Designing a nanobody against bacterial pyruvate kinase

Target sequence, possibly a single domain of the enzyme: MKKRKGIIDRIEEKWVVVEFDDGMRDILISRFPMTVESGDVIWMDEYGHIEKDDRERQRLSNEIDELMEELWED

Starting nanobody, numbered sequentially along the chain: QVQLVESGGGLVQAGGSLRLSCAASGRTSSIASMGWFRQAPGKEREIVGAINLFFGRTYYADSVRGRVTISRDYAQNTVYLQMNSLKPEDTAVYYCAALEDEWLGRPGDPDDYDYWGQGTQVTVSS

This is the structural model for those sequences.
Amino acid sequence: MKKRKGIIDRIEEKWVVVEFDDGMRDILISRFPMTVESGDVIWMDEYGHIEKDDRERQRLSNEIDELMEELWED
Amino acid sequence: QVQLVESGGGLVQAGGSLRLSCAASGRTSSIASMGWFRQAPGKEREIVGAINLFFGRTYYADSVRGRVTISRDYAQNTVYLQMNSLKPEDTAVYYCAALEDEWLGRPGDPDDYDYWGQGTQVTVSS
Repeated sequence: MKKRKGIIDRIEEKWVVVEFDDGMRDILISRFPMTVESGDVIWMDEYGHIEKDDRERQRLSNEIDELMEELWED
Repeated sequence: QVQLVESGGGLVQAGGSLRLSCAASGRTSSIASMGWFRQAPGKEREIVGAINLFFGRTYYADSVRGRVTISRDYAQNTVYLQMNSLKPEDTAVYYCAALEDEWLGRPGDPDDYDYWGQGTQVTVSS
């Protein structure tokens, strides 16, 4: 199944503006089955199903947590 | 808003070929799918075919399957309908339509499309 990765740029009145590798696309907000915000990573399949991808956000959050733990030691 | 302009219609002999163009302008980044419809005198508007612009999937009505091809240019602001082996039954006004929603299952319902062109006449003489 083909999927395309997008990064949410901003949310307008009825559109979510998403950055894909070939440019910006406006996707109707009603197409999203979950709440989204700027910076979220999404995947869209060839049937129009949209999923949020938490991997990058989770990795970055873990790195910050590790740095904070180091600052608290000593 | 989106505006659609068809071109390429005209008179053609049976067995001939014709290529229609649909140029989109305005907020074209909001268009997920485009379709071609036709309406013969005294008949309802019917789908000829459609294309999903994200993934390139196409659909063709059974009445034209094998004789038409939908394609798009590099900028994806223009969609084409190539018609081959034309028959007098193909005589109709052909309309371009655009849909802001993703194509899911049933591209053939004209009530689902958000924008329409003014149409271009295709006449196939015997």

Every structure and binding outcome here comes from computation rather than from experiment.

1. What happens with S29H in the nanobody's CDR1 loop and E102V in CDR3? Result: The pair is predicted to be tolerated, with no real gain. Neither the start nor this variant settles reliably on the target, so there are no contacts to interpret. The start remains the working design.

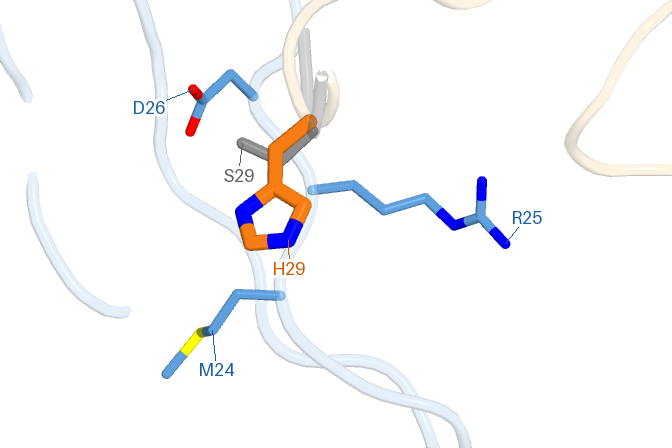
S29H near target M24, R25 and D26, with the old side chain gray, the new one orange and target residues blue. Only one of the repeated predictions is pictured each time, with dashes for its possible hydrogen bonds; the text follows the consensus of the predictions, so the two can differ.

2. How does the design respond to F55N in CDR2 with D101M and L104D in CDR3? Result: Predicted affinity falls. Two hydrophobic side chains turn polar and an acidic one turns hydrophobic, but the placement remains uncertain and no single edit can be blamed.

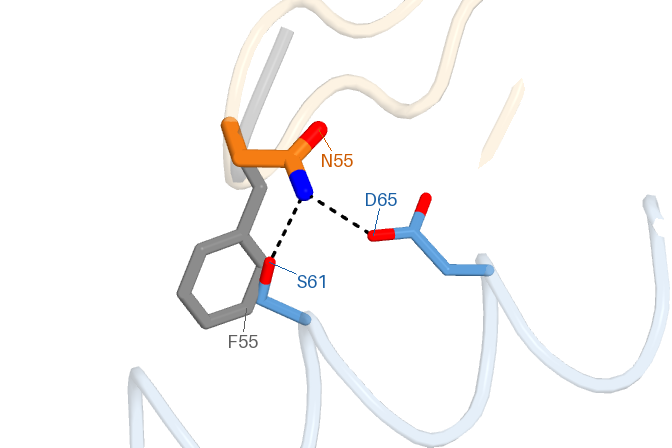
F55N near target S61 and D65, with the old binder overlaid on the new pose.

3. What if E100S and D101N neutralize two adjacent acids in CDR3? Result: The change is predicted to be damaging. The charges may be useful, though no dependable model shows their partners at this stage.

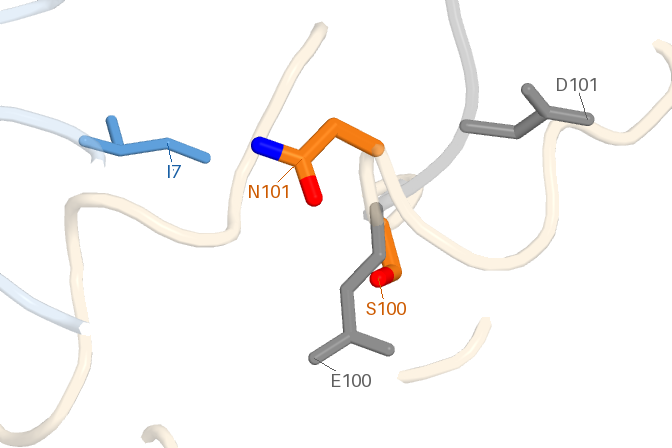
E100S and D101N near target I7, with the old binder overlaid on the new pose.

4. What follows from S30D in CDR1 and R57G in CDR2? Result: The modelled interface deteriorates. Both edits make the binder more negative, but with its position unresolved, contacts cannot explain the decline.

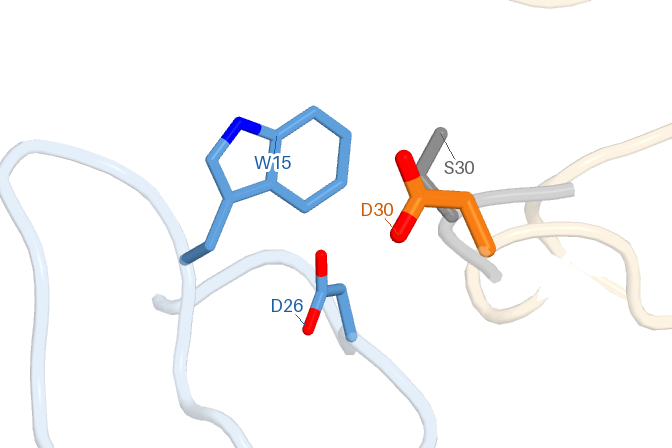
S30D near target W15 and D26.

5. How do the smaller side chains of F55L in CDR2 and E102G in CDR3 fare? Result: Predicted affinity drops. The variant sheds an aromatic ring and a charge and still finds no convincing site.

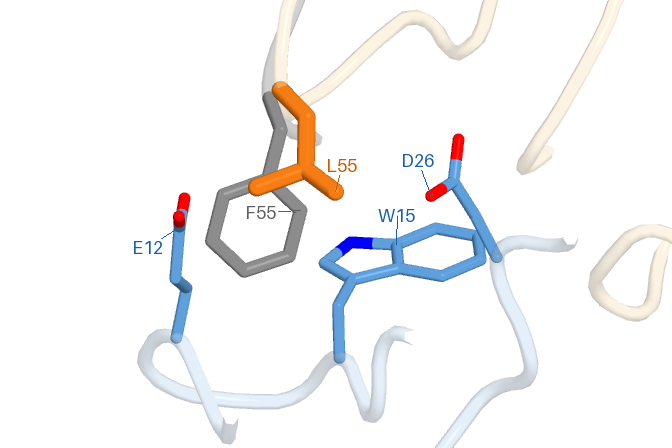
F55L near target E12, W15 and D26, with the old binder overlaid on the new pose.

6. What if F54I and F55L replace both CDR2 phenylalanines, alongside E102N in CDR3? Result: This combination is predicted to be damaging, and its placement is again unreliable. Every variant lacking binder F55 has lost ground, although each carries other edits too.

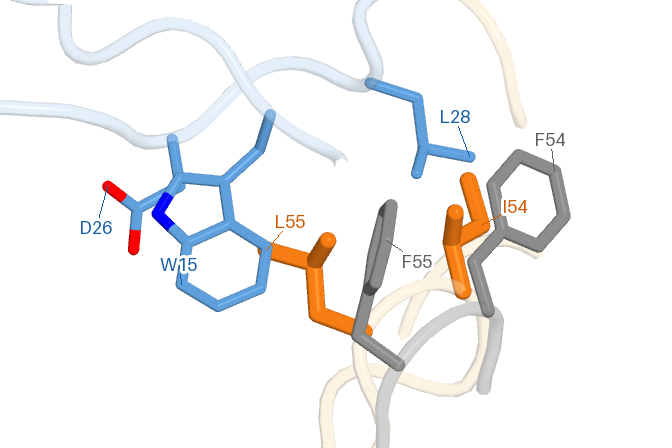
F54I and F55L near target W15, D26 and L28, with the old binder overlaid on the new pose.

7. What does G105Y do on its own in CDR3? Result: The modelled interface deteriorates. Tyrosine adds bulk and restricts the backbone, but there is no trustworthy complex in which to judge either effect. The working design is still the start.

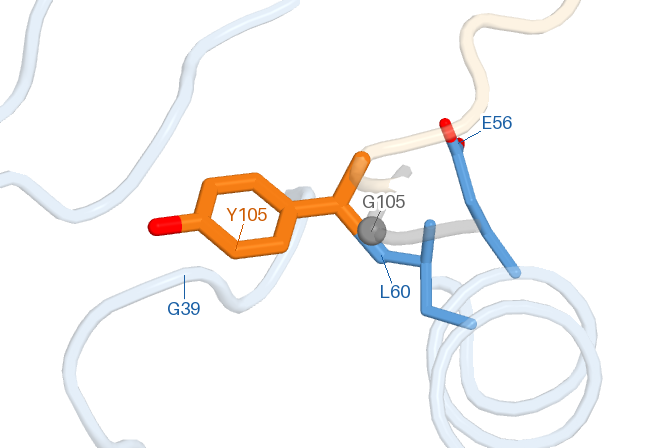
G105Y near target G39, E56 and L60, with the old binder overlaid on the new pose.

8. What comes of pairing E102V with W103D in CDR3? Result: The pair is predicted to be advantageous, and the nanobody now docks convincingly. Binder V102 rests against target R31, M44 and G48, while binder D103 forms a salt bridge with R31, a helix residue. Valine plausibly suits the nonpolar part of this patch, and aspartate complements its positive charge. E102V brought no gain alongside S29H, which hints that W103D matters, but neither edit is tested alone. Both enter the working design.

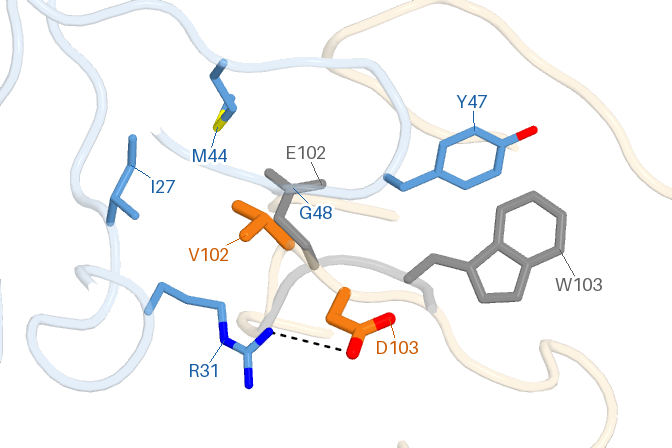
E102V and W103D among target I27, R31, M44, Y47 and G48.

9. How does D101H, next door in CDR3, affect this design? Result: Predicted affinity falls, and the docking becomes uncertain again. Binder D101 lies against target L28 and R31 and makes another salt bridge to R31. Histidine has no negative charge to offer, so that pairing probably helps anchor the loop. D101 stays.

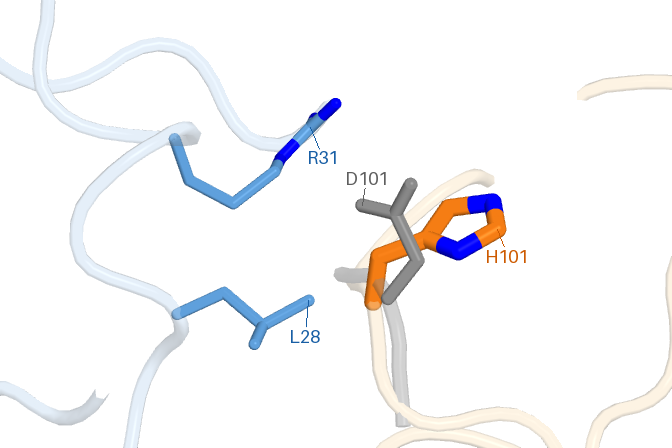
D101H beside target L28 and R31.

10. What happens when L104F puts an aromatic ring into CDR3? Result: The modelled interface improves greatly. Binder L104 has no consistent contact, whereas F104 lies against target E46, Y47 and G48 and makes a hydrogen bond between its backbone and that of Y47. The broad ring probably fits this target loop better and brings the two main chains together. In CDR2, binder F54 also trades packing against target R4 for packing against I27. L104F is carried forward.

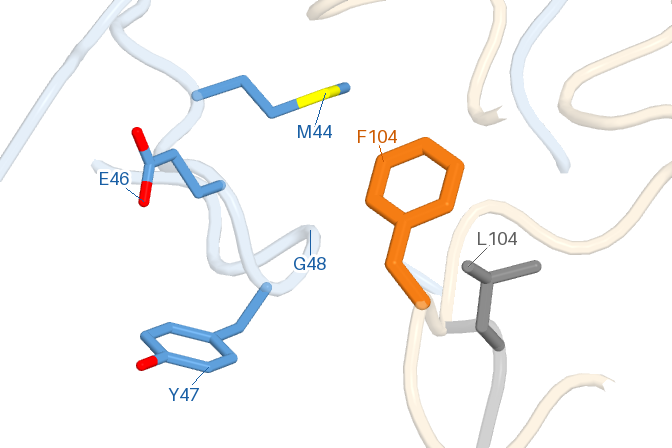
L104F beside target M44, E46, Y47 and G48.

11. How does CDR3 take L99R, G105Y and D111S together? Result: Predicted affinity rises, and all three join the working design. Binder positions 99 and 111 make no lasting contact before or after. Y105, unlike the glycine it replaces, reaches target Y47 and H49 and hydrogen bonds to H49. That may contribute, though the edits are not separated here. G105Y alone was predicted to harm the start, so its effect may depend on an already docked loop.

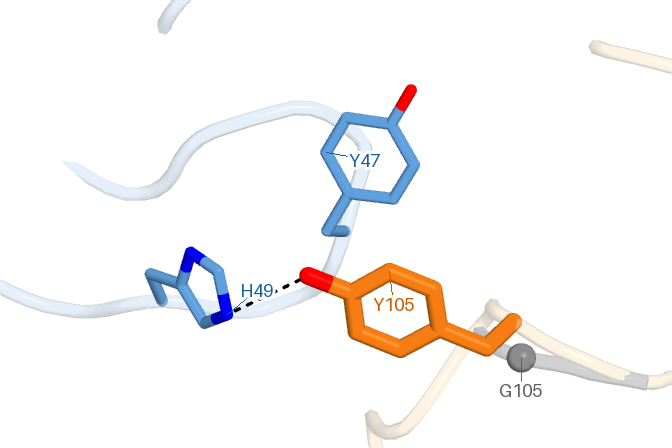
G105Y beside target Y47 and H49.

12. What is the effect of R27P and S30G in CDR1? Result: Predicted affinity falls sharply. Binder R27 forms salt bridges with target E12 and D26 and lies against W15, and proline keeps none of this. Binder S30 also meets W15, whereas glycine only grazes W15 and D26. Binder F104 loses target G48, and new hydrogen bonds from binder N52 and R57 to the target's E46 backbone and Y47, respectively, do not compensate. Losing the arginine's charge pairing is a likely cause, though either edit could also reshape the loop. Neither is kept.

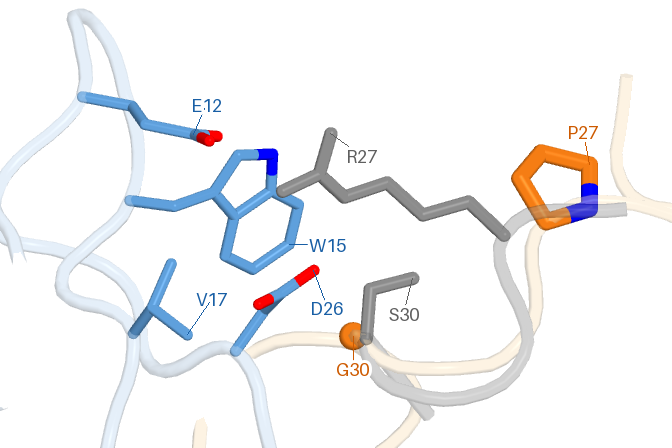
R27P and S30G near target E12, W15, V17 and D26.

13. What about F54L and R57V in CDR2, combined with Y105L in CDR3? Result: The modelled interface deteriorates severely, so the working design stands. Binder L54 keeps its backbone hydrogen bond to target R4 and its contacts with R25 and M44, but loses F20 and I27. Binder V57 gives up the salt bridge to target E46 and scarcely reaches it, while L105 keeps target Y47 but loses H49. Binder F104 also comes away from target Y47 and G48. This variant alone cannot show which loss matters most.

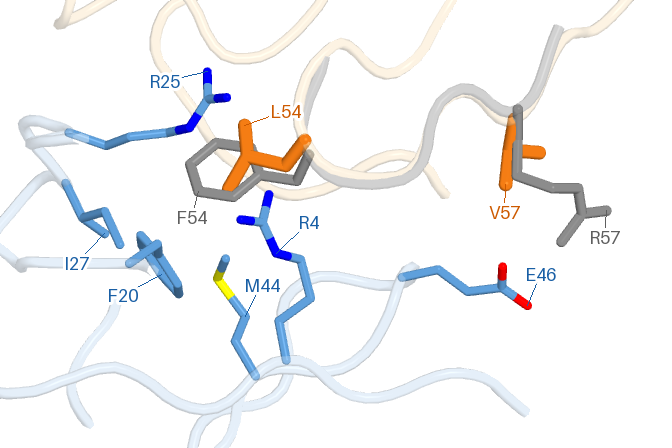
F54L and R57V among target R4, F20, R25, I27, M44 and E46.

14. How does Y105L fare when its CDR2 companion is R57K? Result: The pair is predicted to be tolerated, without displacing the working design. Binder K57 preserves the salt bridge to target E46. L105 still touches target Y47 but neither contacts nor hydrogen bonds to H49, which suggests that H49 is a dispensable partner.

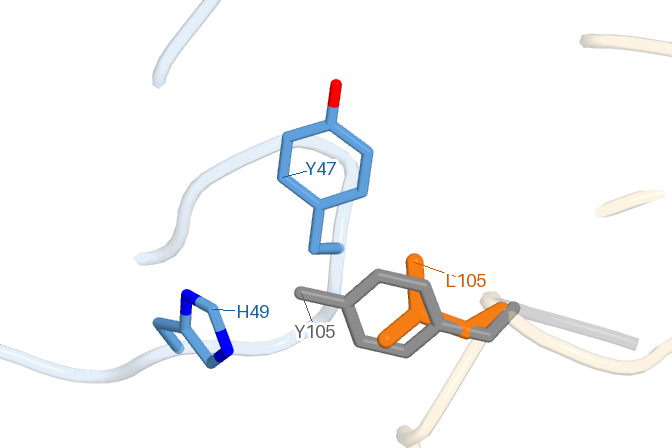
Y105L beside target Y47 and H49.

15. What does F54L do by itself in CDR2? Result: It is predicted to be highly damaging and is discarded. Leucine again holds target R4, R25 and M44 while losing F20 and I27. In CDR3, binder F104 loses its backbone bond to target Y47 and its contact with G48. The phenylalanine at 54 seems to fill a hydrophobic site that leucine cannot span, steadying the other loop as well. This edit could by itself account for the large decline in variant 13.

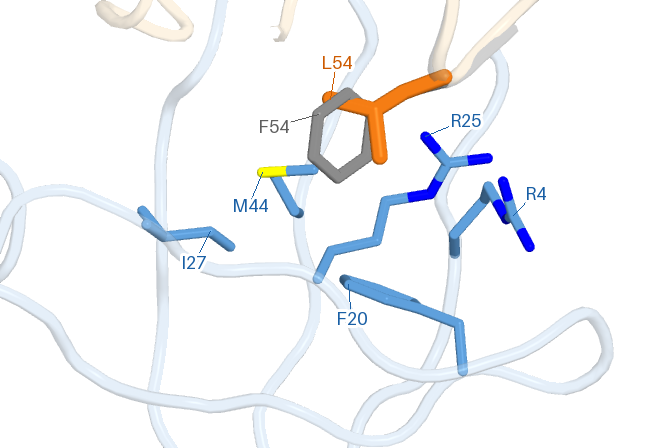
F54L among target R4, F20, R25, I27 and M44.

16. And R57H alone, also in CDR2? Result: Predicted affinity is essentially unchanged. Ordinary packing replaces the salt bridge with target E46, so this charge pair appears to contribute little. The working design keeps R57.

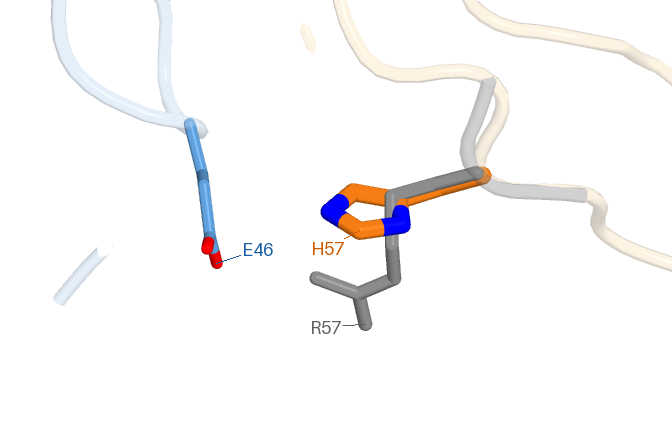
R57H beside target E46.

17. What happens with P107G and G108R, further along CDR3? Result: The modelled interface improves, and both edits are adopted. Neither position consistently touches the target before or after, and binder V102 even loses target G48, so contacts do not explain the gain. Moving a flexible glycine and removing a rigid proline might let the loop settle more comfortably.

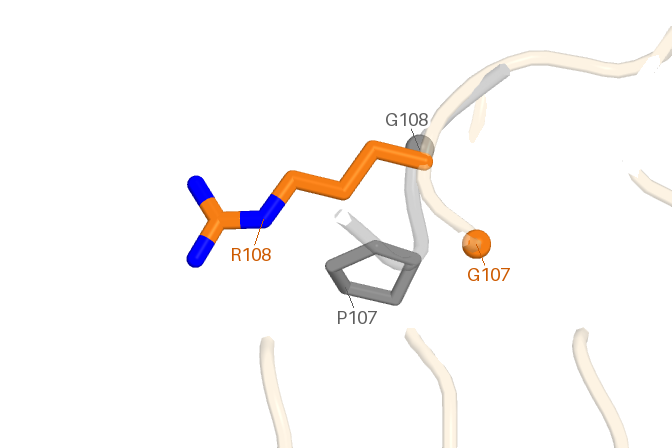
P107G and G108R, with no target residue near enough to be drawn.

18. How does the design respond to S29Y in CDR1? Result: Predicted affinity falls. Both residues make a backbone hydrogen bond with the main chain of target D26, but tyrosine replaces serine's additional hydrogen bond to D26 with simple packing. A small hydroxyl probably suits this acid better in the docked complex. The tolerated S29H variant had no reliable placement, so it says little about this contact. S29 stays.

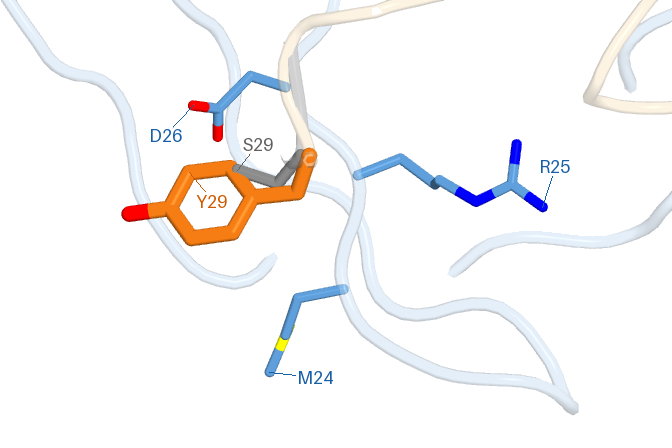
S29Y near target M24, R25 and D26.

The best design overall is variant 17, with far higher predicted affinity than the start and a confidently modelled interface. It carries L99R, E102V, W103D, L104F, G105Y, P107G, G108R and D111S, all in CDR3.

Final sequence: QVQLVESGGGLVQAGGSLRLSCAASGRTSSIASMGWFRQAPGKEREIVGAINLFFGRTYYADSVRGRVTISRDYAQNTVYLQMNSLKPEDTAVYYCAAREDVDFYRGRDPSDYDYWGQGTQVTVSS

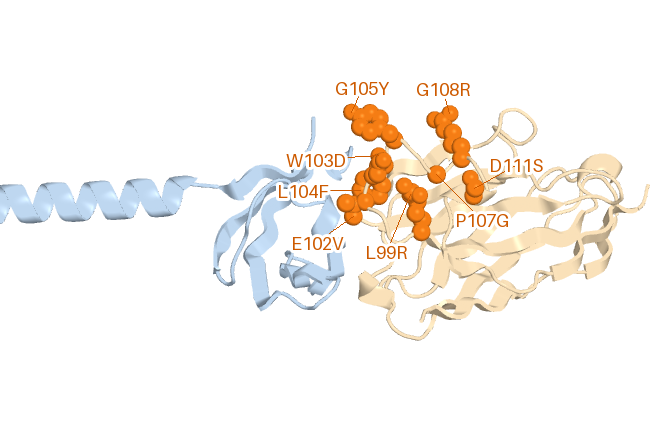
The final complex, with the target pale blue, the binder pale orange and side chains that differ from the start as orange spheres.

For this target, the predictions favor aromatic packing flanked by matched charges. Binder position 54 is best served by phenylalanine, reaching target F20, R25, I27 and M44. Its neighbor F55 covers target K2 to R4 and M44 to E46, though it is never tested alone. Phenylalanine is also favored at binder 104, against target Y47 and G48. Around target R31, the preferred arrangement is aspartate at binder 101 and 103, with a compact hydrophobic valine between them, while binder E100 pairs with target K14. In CDR1, the models favor R27 facing target E12, D26 and W15, with serines at 29 and 30.

Binder 57 appears to accept arginine, lysine or histidine, and 105 tyrosine or leucine. The predictions advise against shrinking F54 to leucine, removing the charge at 101, putting tyrosine at 29, or replacing R27 and S30 together with proline and glycine.